Engineer: The target is a barstar family protein from Kurthia: MIDEKYIKIITDNQKFDEVFRENCIESRKDAGNFTKFIDGEKCIKKRELFKQFSKEFNFPSYFSYNWSSFDECFNDLEWLGPKKKITLFIKNFDQLLITDQKSYEIFIDLLLSGVKEWRTHRDENQFLVEPKIIFTVIIQSNRAQLWTKDFVELI

The starting antibody Fv, numbered sequentially along its heavy (HC) and light (LC) chains, is: VH: QVQLVESGGGVVQPGRSLRLSCAASGFSFRYSIMHWVRQAPGKGLEWVALITFDGSNKYYADSVKGRFTISRDNSKNTVYLQVNTLRAEDTALYYCARQFPFPLFFPGLALDYWGQGTLVTVSS VL: QSVLTQPPSVSAAPGQMVTISCSGSSSNIGKGYVSWYQHLPGTAPKLLIYDNSRRLSGIPDRFSGSKSGTSVTLGITGLQTGDEADYYCGTWDASLQSSVFGGGTKLTVL

This is the structural model for those sequences.
């Protein structure tokens, strides 16, 4: 319920690029802030999506380019070091996995469950409890401008 | 395997109510936009309603506004249609359908999986 | 009465081609993304085309869709007797803030 408020939609490409650049500047000022970028036009298929995530999140060489390995890597991220805030920008969201609906469904499920886990830091039974991470997903979508009312924050 | 199973139809008198249900399996129901579509005997398809994945936005055809209510329970993977103040023209086979592409946030009318329907007959 | 207009029926012989039109307005087809459905007797409707011209996975390439202004067209080549069905266009209407179907077109394969 509250987790859905951490997905934001921008319909205008110029505004999306501005918010992205501002976020990149903020990230350079604070070592714990990460800005990540995925271009949906270059992720029409599953393999290209894995390549972009691997590059953007620095997935280790054992990443096997499958969903199980993606889920493991996306929920680990220890190689990034200490984390306070992660902002994931997905441009051209309407094109993401557009030729592979099954992969799209798997991706959305893994993305949202992973973001939820990062925001709750539910590791209280094993080690030192880490601070929760502010994890936000910002999506650019032209289709969203057809809505007159939205549960997701439009920027 | 995606499956949608409607239930709750039946024969009722005008002015009465029914609750239709659609049980979903085989996909991440909680992130899907869901629709109801009906077909009266000898007529074409008529879109009835949709609900966004979290239930925060609901849209209705003018023919059912104020009488029908769409809702969902994501813990049960079920979408509902409460059909009140039923009229003879509401007699139809009621389908539940999933929106495609499966984006969380974009209403439209591309419906890739449909149930087999539940029949509502309004008869005196 | 739908805001999307389709011919009530079309017919052609096996192996031939047929087109089915769907006419709307700037508030629906003009701005929107149109889908096409095949509805065989005794079954649920089946999505053929989405986003005006994209075939759903598993749909033969003899089914095609196109859009021009406020109209869309479904094309079916190499007609088979199994193609005999009702065909519907559908889209979002921004003015009504609702989804709409066309009235349907009955295809007869003679």
């Amino acid at each position: 319920m509250i987790d859905e408020k951490y997905i934001k939609i921008i319909t205008d490409n110029q505004k999306f690029d501005e918010v992205f650049r501002e976020n990149c500047i903020e990230s350079r000022k604070d070592a714990g802030n990460f800005t990540k970028f995925i271009d949906g036009e270059k992720c029409i298929k599953k393999r290209e999506l894995f390549k972009q995530f691997s590059k953007e999140f620095n997935f280790p060489s054992y990443f096997s380019y499958n969903w199980s390995s993606f889920d493991e890597c996306f929920n680990d991220l220890e190689w990034l070091g200490p984390k306070k805030k992660i902002t994931l920008f997905i441009k051209n969201f309407d094109q993401l996995l557009i030729t592979d609906q099954k992969s799209y469904e798997i991706f959305i499920d893994l993305l949202l469950s992973g973001v939820k886990e990062w925001r709750t830091h539910r590791d209280e039974n094993q080690f030192l409890v880490e601070p929760k991470i502010i994890f936000t997903v910002i999506i650019q979508s032209n289709r969203a401008q057809l809505w007159t009312k939205d549960f997701v924050e439009l920027i | 395997q995606v499956q949608l199973v409607e239930s709750g139809g039946g024969v009722v008198q005008p002015g009465r109510s029914l609750r239709l249900s659609c049980a979903a399996s085989g996909f991440s129901f909680r992130y899907s936009i869901m629709h109801w579509v009906r077909q009266a005997p000898g007529k074409g398809l008529e879109w009835v309603a949709l609900i966004t994945f979290d239930g925060s936005n609901k849209y209705y055809a003018d023919s059912v506004k104020g009488r029908f209510t769409i809702s969902r329970d994501n813990s049960k993977n079920t979408v509902y249609l409460q059909v009140n103040t039923l009229r003879a023209e509401d007699t139809a086979l009621y389908y539940c359908a999933r929106q495609f592409p499966f984006p969380l946030f974009f209403p439209g009318l591309a419906l890739d999986y449909w149930g087999q329907g539940t029949l509502v007959t309004v008869s005196s | 009465q739908s805001v999307l207009t389709q011919p009530p029926s079309v017919s052609a012989a096996p192996g031939q081609m047929v087109t089915i039109s769907c006419s709307g307005s700037s508030s629906n087809i003009g701005k929107g993304y149109v889908s096409w459905y095949q509805h065989l007797p005794g079954t649920a409707p089946k999505l053929l085309i989405y986003d005006n011209s994209r075939r759903l996975s598993g749909i033969p390439d003899r089914f095609s869709g196109s859009k021009s202004g406020t109209s869309v067209t479904l094309g079916i080549t190499g007609l088979q007797t199994g193609d005999e069905a009702d065909y519907y266009c559908g889209t979002w209407d921004a003015s009504l803030q609702s989804s709409v179907f066309g009235g349907g077109t009955k295809l007869t394969v003679l």

Analyst: Every structure and binding effect here is predicted rather than measured.

Engineer: HC Phe53 touches target Glu4, and HC Phe102 lies against target Tyr104 and Glu105. Does HC Phe53His/Phe102Arg improve or worsen predicted binding?

Analyst: It worsens it. The variant has no reliable placement, so its contacts cannot explain why. The starting design remains the baseline until a step beats it.

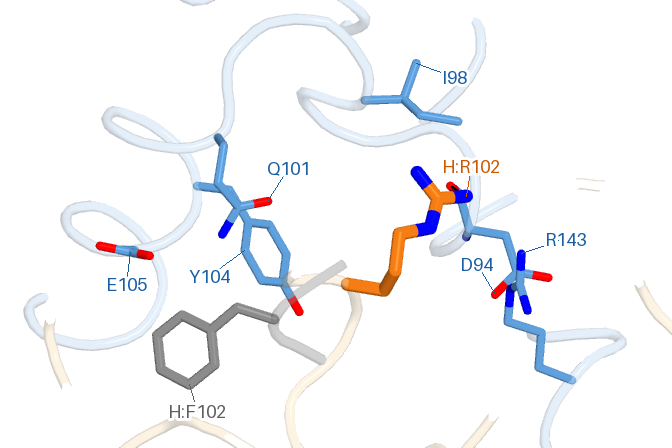
HC Phe102Arg near target Tyr104 and Glu105, with old side chains gray, new ones orange and target residues blue. These views use one predicted model apiece and draw its polar contacts as dashes; the description keeps to bonds found in a majority of the models.

Engineer: HC Phe102Arg/Asp112Asn replaces the same ring and an aspartate with no steady target contact. What is the predicted consequence?

Analyst: Decline, and a steep one. Together the mutations make CDR-H3 more positive, but the pose is too uncertain to blame charge.

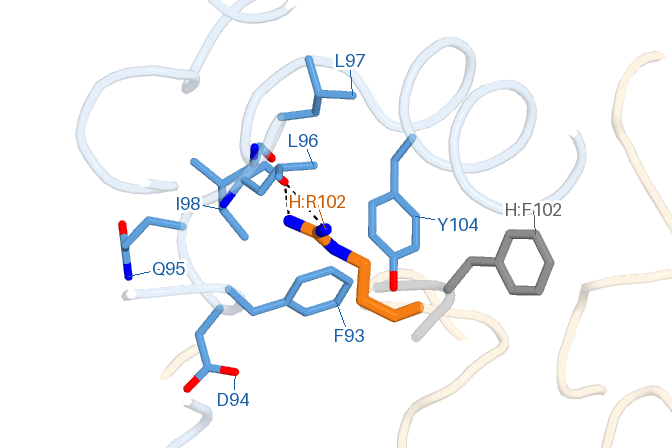
HC Phe102Arg with target Leu96, Leu97, Ile98 and Tyr104.

Engineer: HC Phe100 meets target Gln101, HC Pro107 meets target Trp147, and LC Tyr33 meets target Arg143 and Leu146. How does HC Phe100Leu/Pro107Trp with LC Tyr33Trp affect recognition?

Analyst: Predicted recognition suffers badly, and no clear pose emerges. Two bulky tryptophans may crowd the interface, and losing proline could loosen the loop.

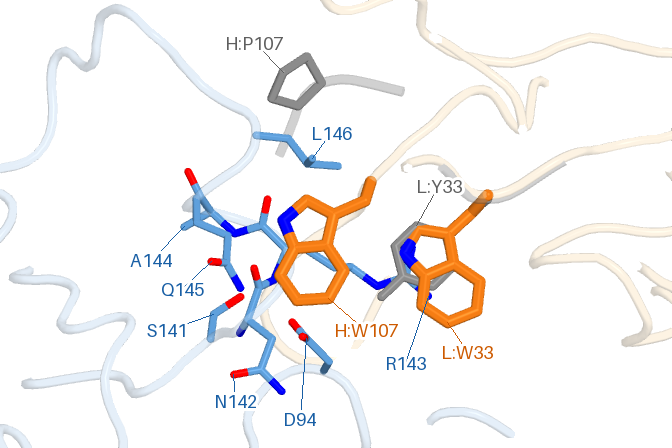
HC Pro107Trp and LC Tyr33Trp, overlaid on the baseline pose near target Arg143 and Leu146.

Engineer: HC Ser56 has no steady partner, HC Arg98 forms a salt bridge with target Glu105, and LC Gln97 hydrogen-bonds to target Thr148. Up, down or flat for HC Ser56Val/Arg98Lys with LC Gln97Asn?

Analyst: Sharply down in the prediction, with the placement unresolved. Lysine keeps the charge and asparagine the amide, but both are shorter and may miss their partners.

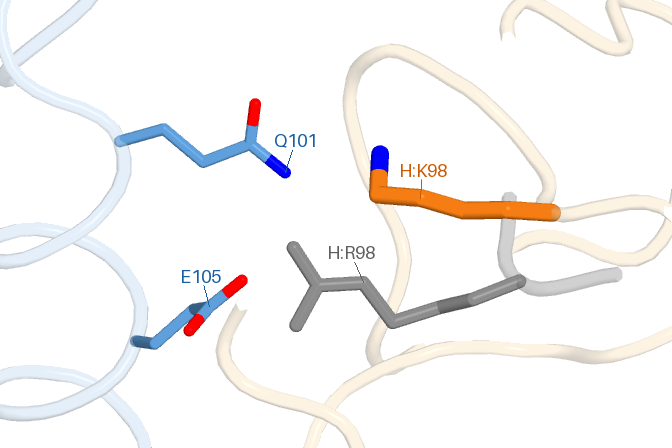
HC Arg98Lys with target Gln101 and Glu105.

Engineer: HC Asn57 grazes target Asp150 and Phe151. Does HC Asn57Tyr with LC Tyr33Gln, which removes the ring beside target Arg143, help or hurt?

Analyst: It is predicted to hurt greatly. No dependable contacts are available, though glutamine would offer less flat surface to that arginine.

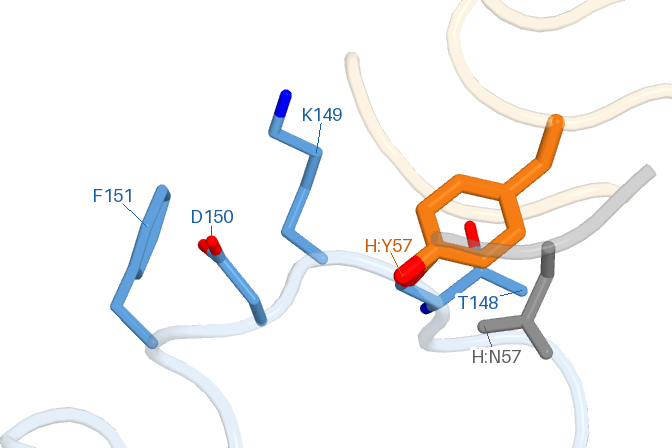
HC Asn57Tyr with target Thr148, Asp150 and Phe151.

Engineer: HC Ser28 only brushes target Glu105 and Asp109. What follows from HC Ser28Thr with LC Tyr33Gln/Gln97Phe, which also alters the partners of target Arg143 and Thr148?

Analyst: A large predicted decline, without a settled pose. Phenylalanine cannot make glutamine's side-chain hydrogen bond, which may add to the cost of losing tyrosine.

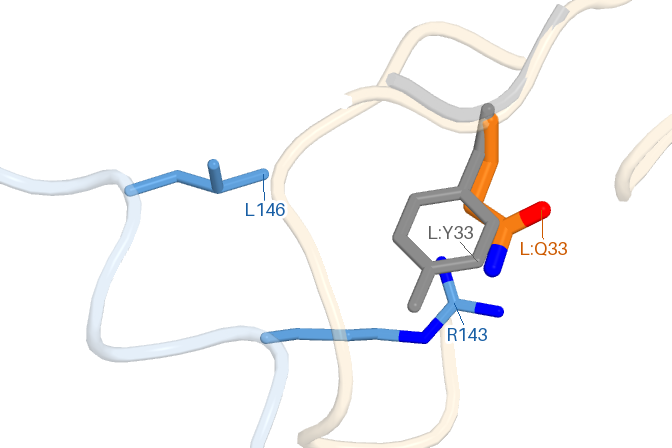
LC Tyr33Gln, overlaid on the baseline pose beside target Arg143 and Leu146.

Engineer: HC Ser28Gln/Phe100Tyr with LC Tyr33Leu changes residues near target Asp109, Gln101 and Arg143, respectively. What happens to recognition?

Analyst: It suffers heavily in the model, and the placement is unclear. Hydrophobicity alone may not replace the LC tyrosine, though either HC mutation could be responsible.

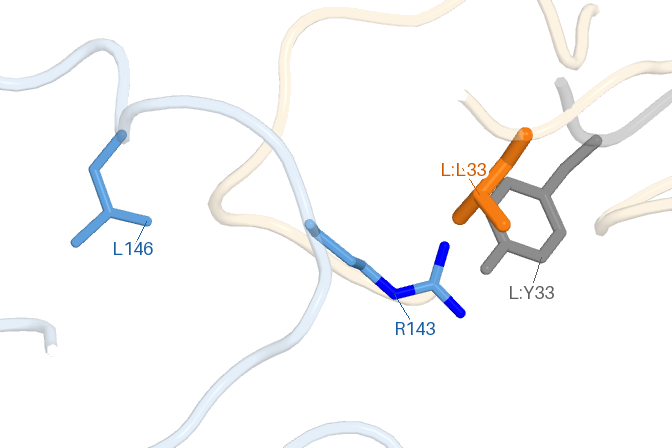
LC Tyr33Leu with target Arg143 and Leu146.

Engineer: HC Thr52 rests on target Phe151, HC Phe100 on target Gln101, and LC Asp51 pairs with target Arg143. Up, down or flat for HC Thr52Met/Phe100His with LC Asp51Glu?

Analyst: Down, as computed, with no trustworthy pose. Glutamate retains the charge, but its extra length might disturb the salt bridge.

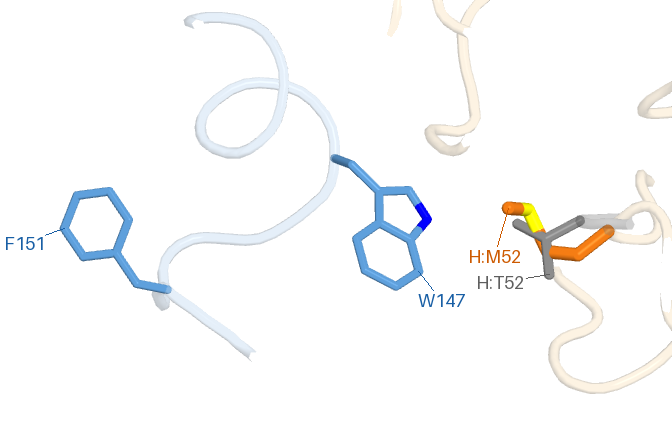
HC Thr52Met with target Trp147 and Phe151.

Engineer: HC Pro101 skims target Gln101, while HC Phe106 contacts target Ser141, Arg143, Ala144 and Trp147. Does HC Pro101Ala/Phe106Leu improve or worsen binding?

Analyst: It worsens predicted binding greatly. The new contacts are unknown, but leucine may underfill the ring's space, and alanine restrains the backbone less than proline.

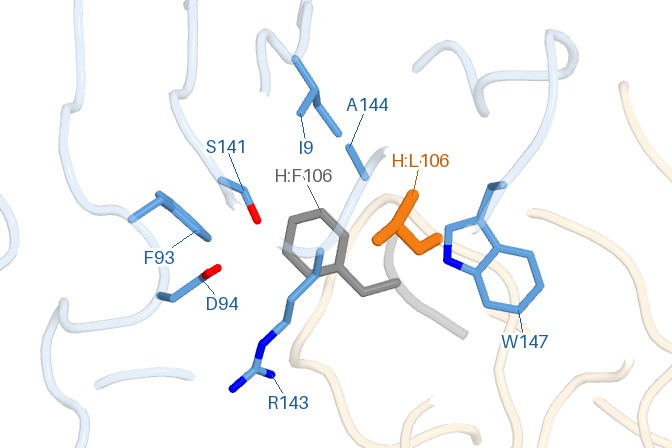
HC Phe106Leu with target Ser141, Arg143, Ala144 and Trp147.

Engineer: HC Phe105 nestles among target Ile7, Ile9, Ile139 and Phe151. What is the consequence of HC Phe102Met/Phe105Trp with LC Tyr33Gln, which also removes the rings at target Tyr104 and Arg143?

Analyst: A marked predicted decline, with no firm placement. Tryptophan could be too large for that hydrophobic patch, but LC Tyr33Gln also appears in earlier losses.

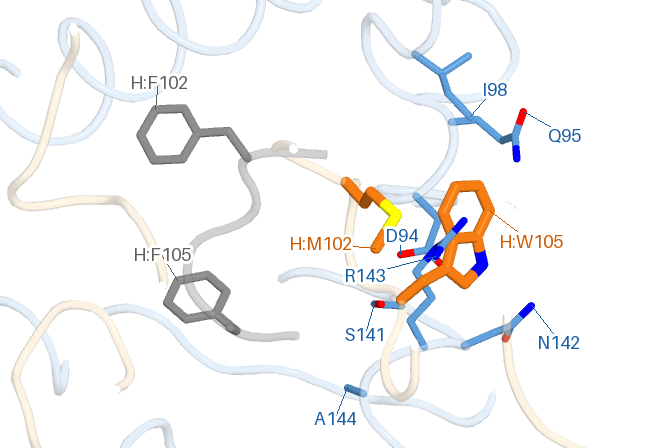
HC Phe102Met/Phe105Trp, overlaid on the baseline pose near target Ile98 and Arg143.

Engineer: HC Tyr31 leans on target Leu112. How does HC Ser28Asn/Tyr31Phe/Phe102Met, which also changes residues near target Glu105, affect recognition?

Analyst: Modelled recognition suffers severely. The mutations are fairly mild, and no reliable contacts explain the loss.

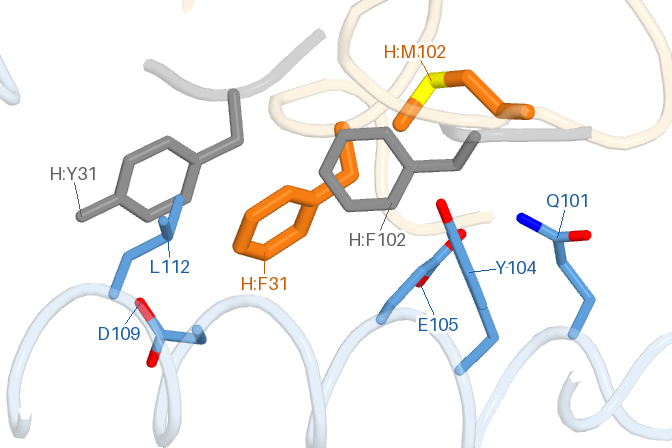
HC Tyr31Phe/Phe102Met with target Tyr104, Glu105 and Leu112.

Engineer: HC Tyr31Ile/Phe102Arg replaces the rings against target Leu112 and against target Tyr104 and Glu105. Up, down or flat?

Analyst: Up in the prediction, so this becomes the baseline. The pose shifts, and HC Ile31 sits against the target helix at Glu105, Ile108 and Asp109. HC Arg102 hydrogen-bonds to target Gln101 and the backbone of target Leu96 and Leu97, while lying along target Ile98 and Tyr104. HC Arg30 gains a salt bridge to target Asp109, HC Phe53 reaches target Leu112, and HC Pro101 meets target Glu105.

Arginine suits a site offering both backbone carbonyls and nonpolar surface. Since it appears in two losing steps, it may need the smaller isoleucine to permit this pose.

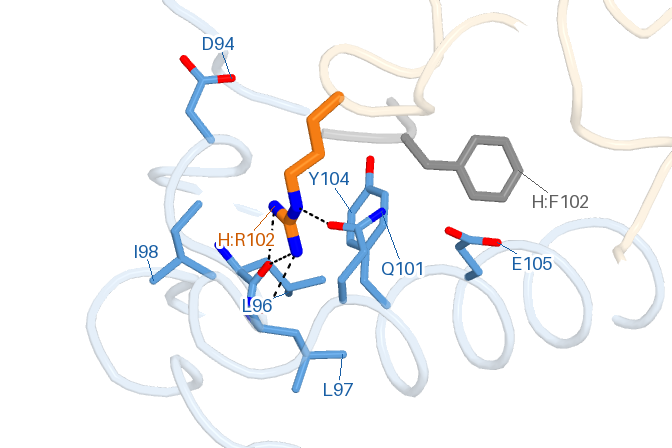
HC Phe102Arg with target Leu96, Leu97, Ile98, Gln101 and Tyr104.

Engineer: In this baseline, HC Phe59 would replace a tyrosine touching target Trp147, and HC Leu104 touches target Ile108. Does HC Tyr59Phe/Leu104Asn improve or worsen binding?

Analyst: It improves predicted binding, and both mutations carry forward. HC Phe59 keeps the tryptophan contact, suggesting the hydroxyl is dispensable. HC Asn104 stays against target Ile108 and adds a hydrogen bond to target Tyr104, which may offset the one lost from the HC Pro101 backbone. HC Phe105 trades target Ile9 for Ile108 and Leu112. Neither mutation can claim the gain alone.

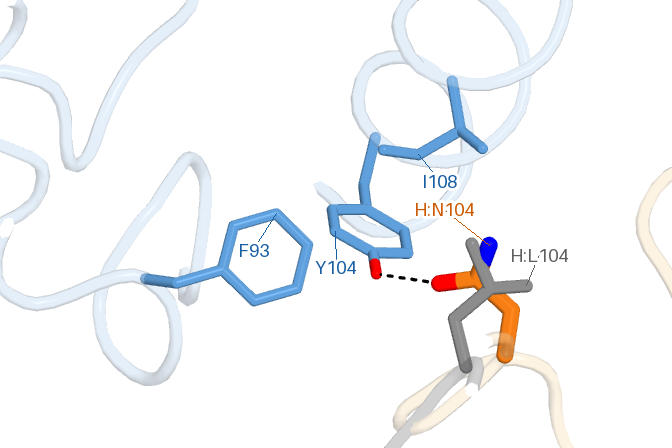
HC Leu104Asn with target Phe93, Tyr104 and Ile108.

Engineer: HC Ile31 lies along the target helix, HC Asn104 bonds to target Tyr104, and LC Gln97 bonds to target Thr148 and the Trp147 backbone. A verdict on HC Ile31Tyr/Asn104Leu with LC Gln97Asp?

Analyst: Decline, predicted to be large, with no credible pose. Restoring tyrosine may undo the arrangement that suits HC Arg102, and aspartate lacks glutamine's hydrogen-bond donor.

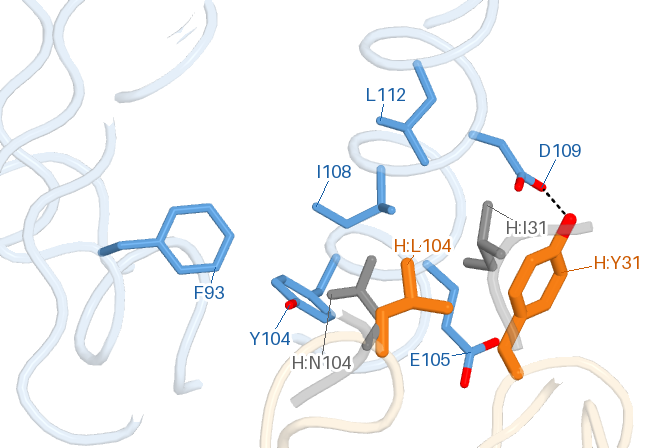
HC Ile31Tyr/Asn104Leu with target Tyr104, Glu105, Ile108 and Asp109.

Engineer: HC Ser28 now hydrogen-bonds to target Asp109, HC Phe53 covers target Leu112, and LC Tyr33 still meets target Arg143 and Leu146. How does HC Ser28Asp/Phe53Met with LC Tyr33Asp affect recognition?

Analyst: Predicted recognition suffers greatly. The placement is uncertain, but HC Asp28 would put a negative charge beside target Asp109, and two aromatic contacts are given up.

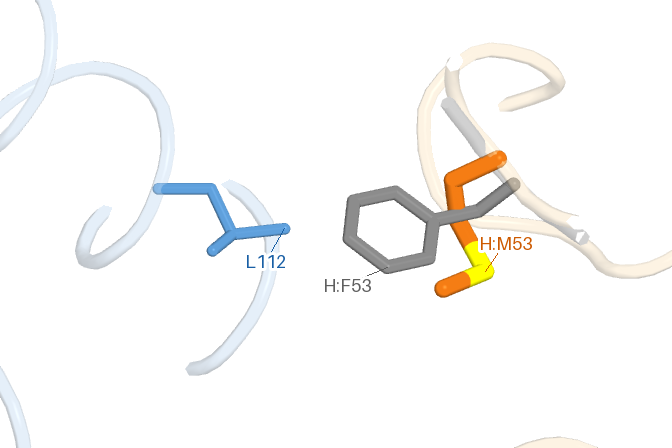
HC Phe53Met, overlaid on the baseline pose beside target Leu112.

Engineer: HC Ser28Asp/Pro101Tyr changes that same serine and the proline against target Glu105. Up, down or flat?

Analyst: Far down, as modelled, again without a dependable pose. Charge repulsion is plausible, as is disruption of CDR-H3 by a bulky ring replacing proline.

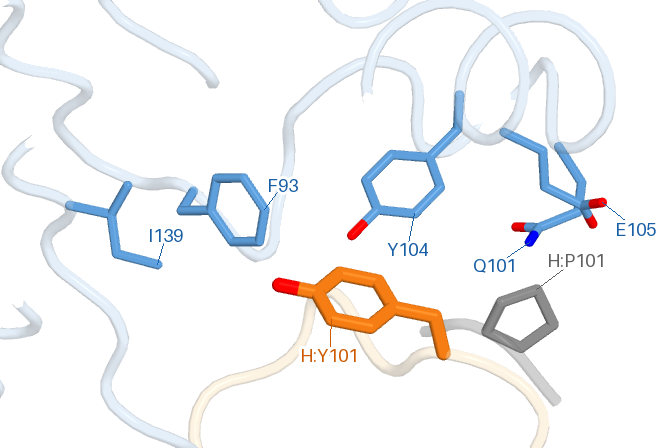
HC Pro101Tyr, overlaid on the baseline pose near target Gln101, Tyr104 and Glu105.

Engineer: HC Phe53 contacts target Leu112, HC Pro103 grazes target Arg143, and HC Asn104 bonds to target Tyr104. Does HC Phe53His/Pro103Leu/Asn104Leu improve or worsen binding?

Analyst: It improves predicted binding and becomes the baseline. The pose shifts, bringing HC His53 against target Phe151. The HC Leu103 backbone hydrogen-bonds to target Trp147, which HC Ile33 and Leu50 now also contact. HC Leu104 makes only glancing contacts, and HC Phe105 leaves target Ile108 and Leu112.

Removing proline may let the loop settle around the tryptophan. HC Phe53His and Asn104Leu each appear in an earlier loss, so their value seems to depend on context.

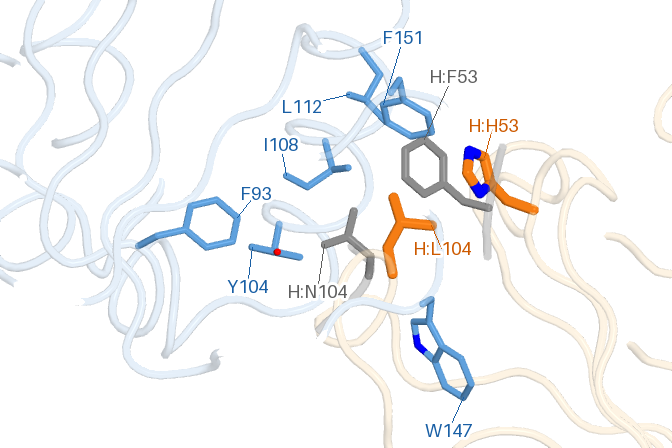
HC Phe53His/Asn104Leu with target Ile108, Leu112, Trp147 and Phe151.

Engineer: Which design is best overall?

Analyst: That last one, predicted to bind far better than the start, with a confidently modelled interface. It carries HC Tyr31Ile/Phe53His/Tyr59Phe/Phe102Arg/Pro103Leu, with HC position 104 back to leucine: VH: QVQLVESGGGVVQPGRSLRLSCAASGFSFRISIMHWVRQAPGKGLEWVALITHDGSNKFYADSVKGRFTISRDNSKNTVYLQVNTLRAEDTALYYCARQFPRLLFFPGLALDYWGQGTLVTVSS VL: QSVLTQPPSVSAAPGQMVTISCSGSSSNIGKGYVSWYQHLPGTAPKLLIYDNSRRLSGIPDRFSGSKSGTSVTLGITGLQTGDEADYYCGTWDASLQSSVFGGGTKLTVL

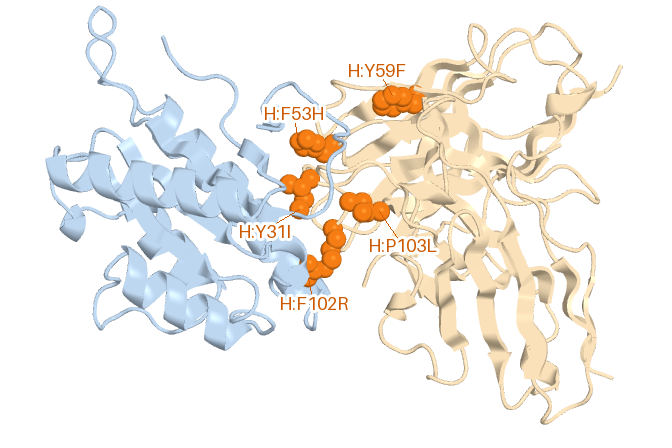
The final complex, with the target pale blue, the binder pale orange and side chains that differ from the start as orange spheres.

Engineer: What does this target want from a binder?

Analyst: The predictions favor nonpolar side chains around target Trp147, supplied by HC Ile33, Leu50, Phe59 and Pro107 and LC Trp92, together with CDR-H3 backbone hydrogen bonds. They favor rings at HC 105 and 106 against target Phe93 and its hydrophobic neighbors, and compact HC Ile31 paired with HC Arg102, which reaches the backbone of target Leu96 and Leu97.

Charges should complement the target: HC Arg30 for target Asp109, HC Arg98 for target Glu105, and LC Asp51, alongside LC Tyr33, for target Arg143. Small polar HC Ser28, Ser56 and Asn57 supply further hydrogen bonds.

The predictions disfavor designs with aspartate at HC 28 or with LC Tyr33, HC Phe100 or HC Pro101 replaced. No mutation appears alone, so these warnings apply to combinations, and a residue that loses in one setting can still belong in another.